# Substitutions in a nanobody directed against ribonuclease VapC

The nanobody covers a surface of the bacterial ribonuclease VapC formed mainly by helices and their adjoining loops. Leucines give this patch a hydrophobic centre, and its rim carries both basic and acidic side chains. All structures and binding effects described here are computed, not measured.

Target sequence: MFLLDSDTVIFALKGNPAVRANLKVHLEAPIKVSVVTCMELYYGAYKSQKVNSNLAKIRTLEESLEVIPLGPEISGVFGKLKAQLESSGARLDDFDLAIAACALAYDLTLVTNNTKHFRRVEGLKLANWTKYP

Starting nanobody: EVQLQESGGGLVQAGGSLRLSCAASGSLIRYYDAGWYRQAPGKQREVVAVISRFGGIKYVDSVKGRFTISRDNAKNTVYLQMNSLKPEDTAVYYCNVQYVLLPDEGEWGKGTLVTVSS

The two are predicted to dock like this:
Amino acid sequence: MFLLDSDTVIFALKGNPAVRANLKVHLEAPIKVSVVTCMELYYGAYKSQKVNSNLAKIRTLEESLEVIPLGPEISGVFGKLKAQLESSGARLDDFDLAIAACALAYDLTLVTNNTKHFRRVEGLKLANWTKYP
Amino acid sequence: EVQLQESGGGLVQAGGSLRLSCAASGSLIRYYDAGWYRQAPGKQREVVAVISRFGGIKYVDSVKGRFTISRDNAKNTVYLQMNSLKPEDTAVYYCNVQYVLLPDEGEWGKGTLVTVSS
Repeated sequence: MFLLDSDTVIFALKGNPAVRANLKVHLEAPIKVSVVTCMELYYGAYKSQKVNSNLAKIRTLEESLEVIPLGPEISGVFGKLKAQLESSGARLDDFDLAIAACALAYDLTLVTNNTKHFRRVEGLKLANWTKYP
Repeated sequence: EVQLQESGGGLVQAGGSLRLSCAASGSLIRYYDAGWYRQAPGKQREVVAVISRFGGIKYVDSVKGRFTISRDNAKNTVYLQMNSLKPEDTAVYYCNVQYVLLPDEGEWGKGTLVTVSS
């Protein structure tokens, strides 16, 4: 099961050929996004030249994919992860930590093109769909 | 490439029922989100009901409680059960399949006419 970050969703919608190939290979797998990804997409839409068009695309996405909220089951995982990274001298910003916590809490593979950044998180499964399968 | 064929349209009196079927070929329906749309004369095509490949269902408010969308992945078919039909439900009904992350790979059926007389 996969959790997509905002860049991966954007690459898919813009027709990136490697992301498309990975989507086709993984058609039978559940594909999810976090509410954090949705927040980033809405921010991008409101900054864009095509606000209403981009808002409509995001609403369609939210109707079609499971959106993982930042519920109580994420809170404990987030707190533990942040404390562990700080004690080891590593850090991620809070949005990246929240996305990583979602993936860990539900045992999802985080799909991102920023895998070097997320490798700091112990036990996090990572994939990069901008590389062909 | 997926191909879609609708059936089950026709003429029915108000208060009656119809069941629309959308048979898919060339690919498996389970890979797609599916939906029913309708277009009345002189109007834009509007969503009626959608069912995600993972089972999530949504309806437009005007059909809630009267219409039921379902899918049978073993028969490669999507259904629309239409009860308590009204003259304003008169339209050509279209089946659509889409994968939201591959928006240019969706397909439409040719449509089936539903006419509801008063």

Residues are numbered sequentially along each chain, not by an antibody scheme. Initially, Y99, V100, L101 and L102 of the binder's third complementarity-determining loop (CDR3) cover the hydrophobic centre. CDR1 and CDR2 reach the rim around target E28, E63 and S64. Each mutant is built on and compared with the running best, beginning with this design.

## 1. V100N+L102W

The V100N+L102W mutant is predicted to bind far less strongly than the running best and is discarded. Binder V100 originally rests against target L61 and L65, and binder L102 against target R20, L23 and K24. The mutant cannot be placed reliably. An amide among leucines, an oversized indole, or both may be responsible.

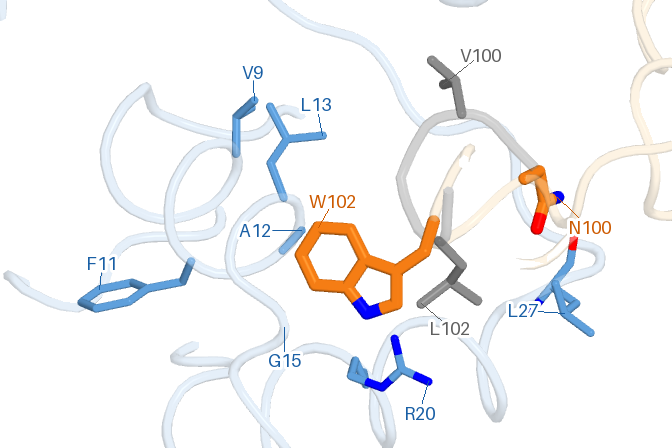
V100N+L102W laid onto the earlier pose near target A12, L13 and R20, with old side chains gray, new ones orange and target residues blue. Only one of the repeated predictions is pictured each time, with dashes for its possible hydrogen bonds; the text follows the consensus of the predictions, so the two can differ.

## 2. R53G+Y99W

In predicted binding, R53G+Y99W is essentially unchanged, and it is not adopted. Glycine removes the hydrogen bond from binder R53 to the target L27 backbone. Tryptophan keeps the tyrosine's contact with target L23 and exchanges L27 for I31 and L65. The new packing may offset the losses, which include the salt bridge from binder R30 to target E28.

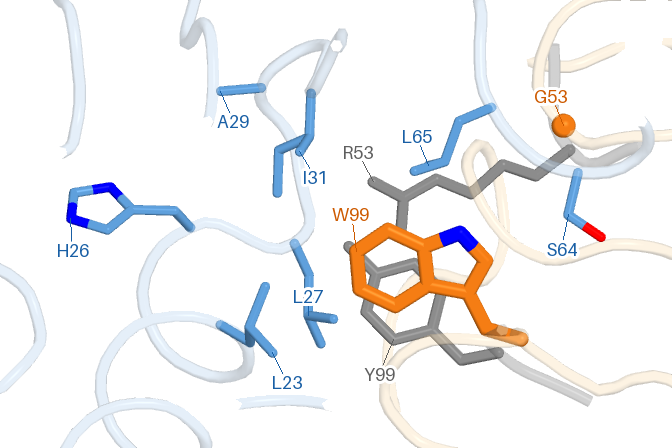
R53G+Y99W beside target L23, L27, I31 and L65.

## 3. Y99S+L101F

For Y99S+L101F, the prediction is reduced binding, so the starting design stays. Binder Y99 covers target L23 and L27 before the change, while binder L101 meets target A12, L23 and L65. No dependable pose emerges afterwards. Serine offers little nonpolar surface, and a rigid phenyl ring may fit poorly in the leucine's place.

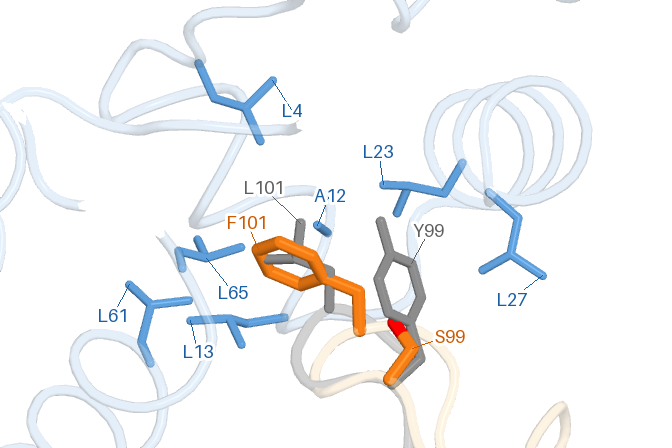
Y99S+L101F with target A12, L23, L27 and L65.

## 4. G56V+V100I

The computed result for G56V+V100I is improved binding, and it becomes the running best. Binder V56 reaches target E63, where glycine had no stable contact. Binder I100 keeps the valine's contact with target L65 but trades T60, L61 and S64 for I31. Binder S52 also gains a hydrogen bond to the target E63 backbone. Either larger side chain could improve the fit.

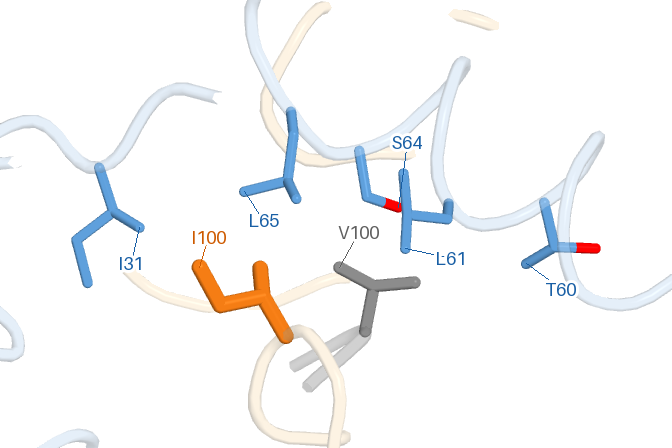
V100I among target I31, L61, S64 and L65.

## 5. L101F+L102N

Assessed against the target, L101F+L102N is expected to bind far less strongly than the running best and is dropped. The two binder leucines share target L23 and together extend to A12, R20, L61 and L65. The mutant's placement is uncertain, but enlarging one leucine and making the other polar plausibly disrupts this cluster.

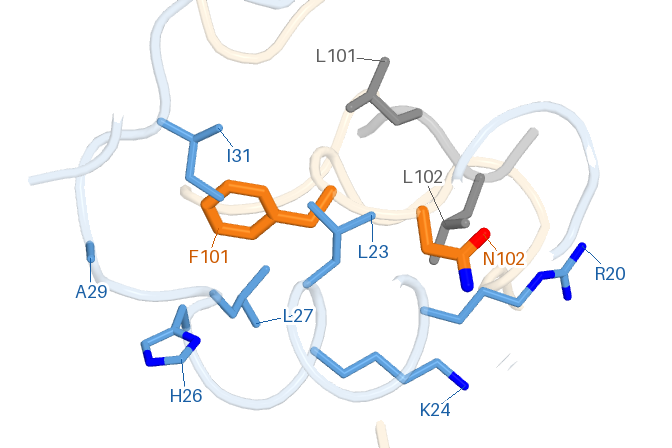
L101F+L102N superimposed on the earlier pose, with target R20, L23, K24 and L27.

## 6. D33I+D104F

In modelled binding, D33I+D104F is severely impaired, and it is set aside. Binder D33 accepts a hydrogen bond from target S64, which isoleucine cannot do, whereas binder D104 has no persistent partner in the running best. Loss of that bond is one possible cause, although the mutant gives no trustworthy pose to examine.

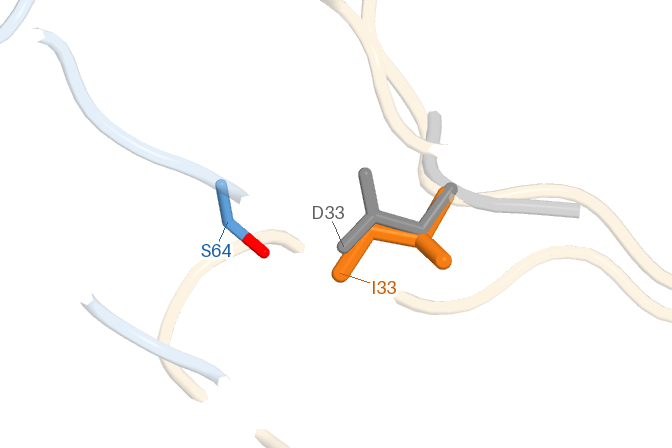
D33I next to target S64.

## 7. F54G+I100F

The prediction for F54G+I100F is little effect on binding, so the running best stands. Glycine gives up the ring's packing against target S64 and L65 but forms a backbone-to-backbone hydrogen bond with target E63. Binder residue 100 moves from target I31 and L65 to L13, K57, T60 and L61. This region appears to accept more than one hydrophobic shape.

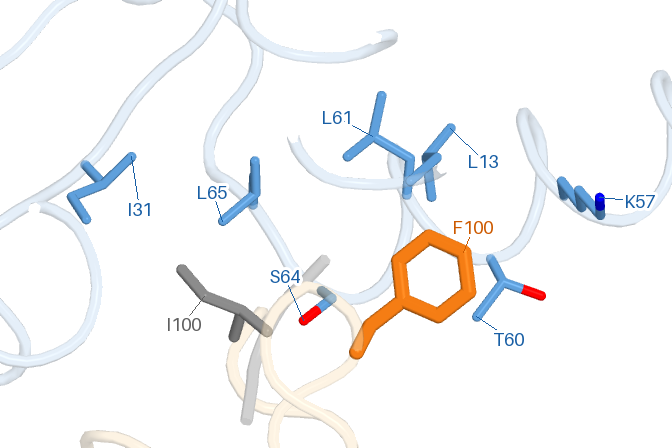
I100F with target L13, I31, K57, T60 and L61.

## 8. Y99I+L102Q

Overall, Y99I+L102Q gives much poorer predicted binding and is not kept. In the running best, binder Y99 lies against target K24 and L27, and binder L102 against target R20 and L23. The new contacts cannot be assigned with confidence. Removing the aromatic face or bringing an amide beside target L23 could each be costly.

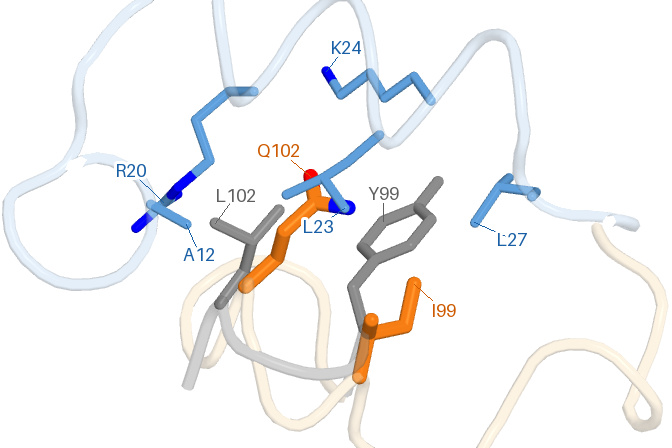
Y99I+L102Q near target R20, L23, K24 and L27.

## 9. Y31F+F54L

The Y31F+F54L mutant is predicted to bind far more strongly than the running best and replaces it. Binder F31 keeps the tyrosine's contacts with target L27 and E28, suggesting that the hydroxyl is dispensable. Binder L54 retains target S64 and L65 and adds E63, against which binder S52 now also packs. Leucine may let CDR2 settle more closely on this helix end, but the contributions of the two substitutions are not separated.

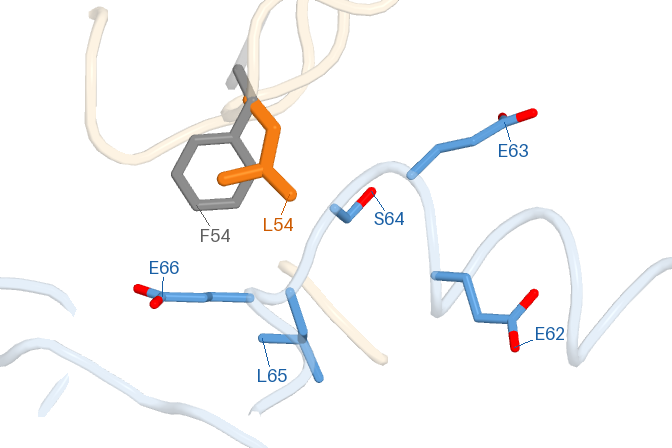
F54L beside target E63, S64 and L65.

## 10. L28N+L102M

In computed binding, L28N+L102M is improved, and both substitutions are carried forward. Binder residue 28 has no lasting target contact before or after. Binder M102 meets target R20, L23 and K24, as leucine did. Nearby, binder I100 gains target L23, binder L101 gains target V9, and binder D104 forms a salt bridge with target R20. Flexible methionine may help CDR3 seat itself, though an indirect effect of L28N is also possible.

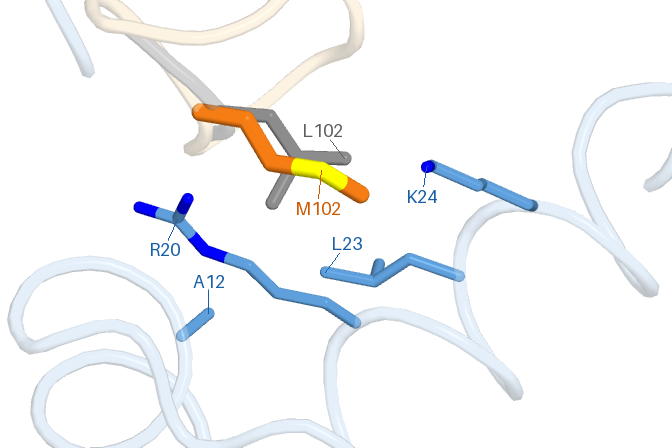
L102M with target A12, R20, L23 and K24.

## 11. D33N+Y99H

For D33N+Y99H, the calculation indicates reduced binding, and neither substitution is retained. Binder N33 preserves the hydrogen bond to target S64. Binder H99 contacts target L23 instead of K24 and L27, while binder I100 loses target L23 and I31. The smaller, more polar ring may unsettle CDR3, and the lost charge at binder position 33 may also matter.

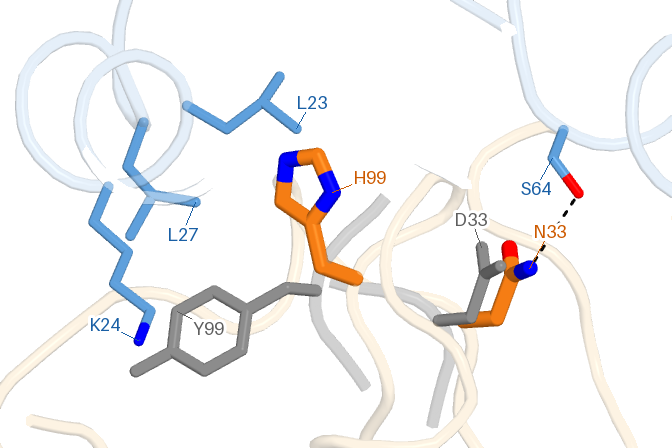
D33N+Y99H with target L23, K24, L27 and S64.

## 12. R53Q+I100V

On balance, R53Q+I100V leaves predicted binding about the same, and the running best remains. Binder Q53 rests against target S64, replacing the arginine's hydrogen bond to that backbone. Valine at binder position 100 keeps target L65 and returns from L23 and I31 to T60, L61 and S64. Either arrangement seems workable, which cautions against crediting mutant 4 to isoleucine alone.

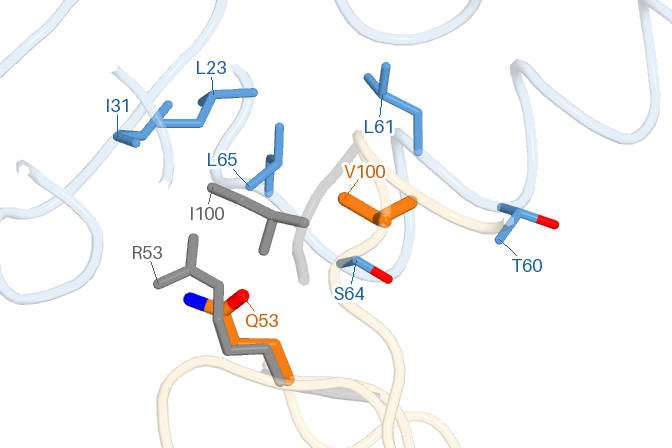
R53Q+I100V among target L23, I31, L61, S64 and L65.

## 13. R53H+V56K

The R53H+V56K mutant is expected to bind far less strongly than the running best and is discarded. Binder H53 keeps the hydrogen bond to the target S64 backbone and adds packing there. Binder K56 touches target E63 as valine did, without forming a salt bridge. Binder L54, I100 and L101 lose target E63, L23 and V9, respectively. Poorer seating of both loops may explain what the largely preserved local contacts do not.

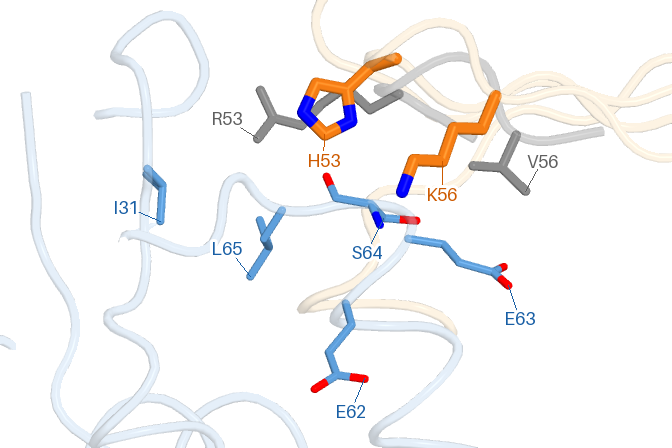
R53H+V56K beside target E62, E63, S64 and L65.

## 14. Y99D+D104Q

Predicted binding is impaired for Y99D+D104Q, which is not adopted. Binder D99 only grazes target L27, where tyrosine covered both K24 and L27. Binder Q104 loses the aspartate's salt bridge to target R20, and binder I100 leaves target L23 and I31 for T60, L61 and S64. Reduced nonpolar cover and lost charge pairing may both contribute.

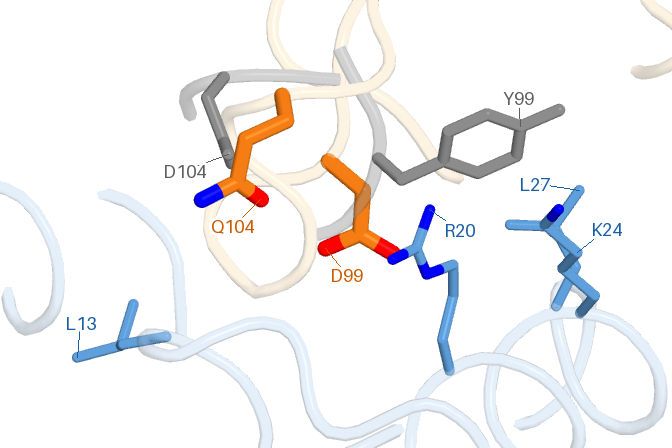
Y99D+D104Q near target R20, K24 and L27.

## 15. I100L+L101S

The prediction for I100L+L101S is sharply reduced binding, leaving the running best in place. Binder L100 keeps target L23 and L65 but not I31. Binder S101 hydrogen-bonds to target S64, abandoning the leucine's contacts with target V9, A12, L23, L61 and L65, and the nanobody shifts. A polar bond probably cannot replace that burial, although I100L may share the cost.

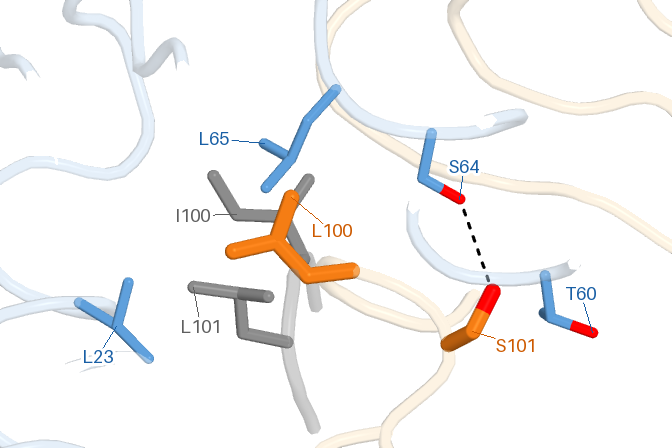
I100L+L101S with target L23, T60, S64 and L65, the old binder laid onto the new pose.

## 16. S27T+R53H

The computed outcome for S27T+R53H is much poorer binding, and it is dropped. Before substitution, binder S27 only brushes target L27 and E28, while binder R53 hydrogen-bonds to the target S64 backbone. The mutant has no well-defined pose, so contacts cannot explain the loss. R53H also occurs in mutant 13, which casts suspicion on it without isolating it.

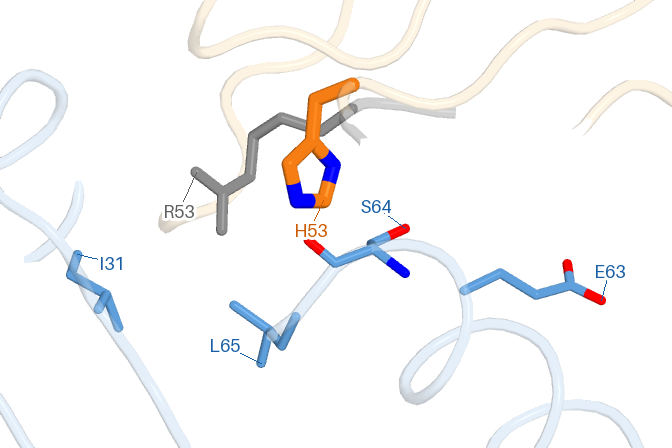
R53H overlaid on the earlier pose, with target I31, E63, S64 and L65.

## 17. R53Y+L54S

The R53Y+L54S mutant is modelled to bind far less strongly than the running best and is not kept. Binder Y53 lies against target S64 and L65 but lacks the arginine's hydrogen bond. Binder S54 replaces the leucine's packing with hydrogen bonds to the backbone of target E63 and S64. Binder S52, I100 and L101 lose packing against target E63, L23 and V9, respectively. The new bonds apparently fail to compensate for a looser fit.

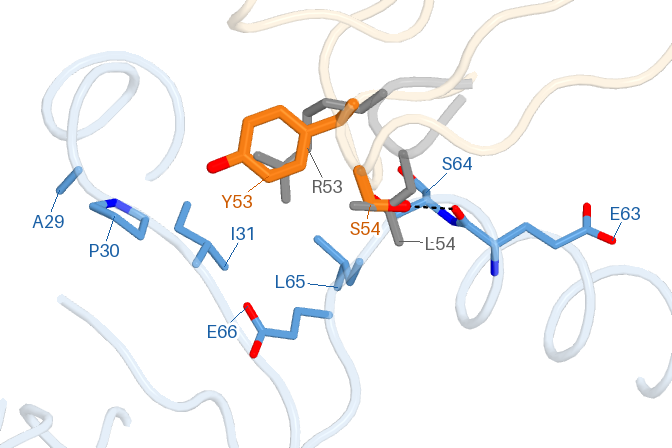
R53Y+L54S beside target I31, E63, S64 and L65.

## Final design and preferences of the target

The best design overall is mutant 10, which carries L28N+Y31F+F54L+G56V+V100I+L102M and is predicted to bind far more strongly than the starting nanobody.

Final sequence: EVQLQESGGGLVQAGGSLRLSCAASGSNIRFYDAGWYRQAPGKQREVVAVISRLGVIKYVDSVKGRFTISRDNAKNTVYLQMNSLKPEDTAVYYCNVQYILMPDEGEWGKGTLVTVSS

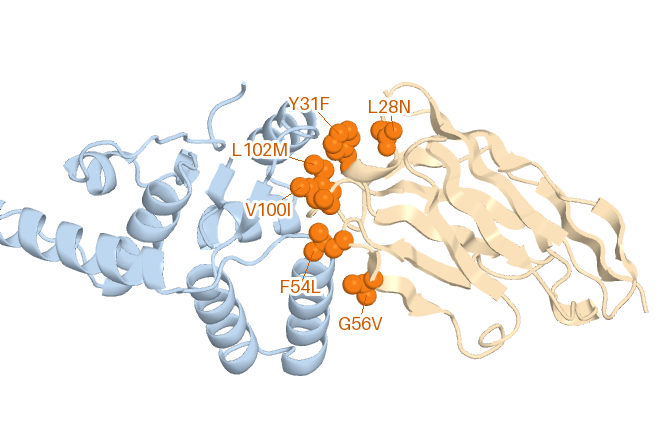
The final complex, with the target pale blue, the binder pale orange and side chains that differ from the start as orange spheres.

Because substitutions come in pairs, preferences at single positions are inferences. The predictions favor a hydrophobic CDR3 over the patch around target L23 and L65. On the binder, this means a large aromatic at 99 (tyrosine, with tryptophan tolerated), a nonpolar residue at 100 (isoleucine, valine or phenylalanine), leucine at 101, and methionine or leucine at 102.

At the rim, the favored design places binder F31 against target L27 and E28, and the aliphatic binder L54 and V56 against target E63. Binder D33, S52 and R53 supply hydrogen bonds to target E63 and S64, although glycine and glutamine appear tolerated at 53. Binder K58 pairs with target E63, and binder D104 and E105 complement the basic edge at target R20 and K24.

The predictions disfavor mutants with polar side chains at binder positions 99 to 102, or with bulky rings at 101, 102 or 53. Replacing binder D33 or D104 likewise accompanies weaker predicted binding, as does exchanging the packing of binder L54 or L101 for serine's hydrogen bonds.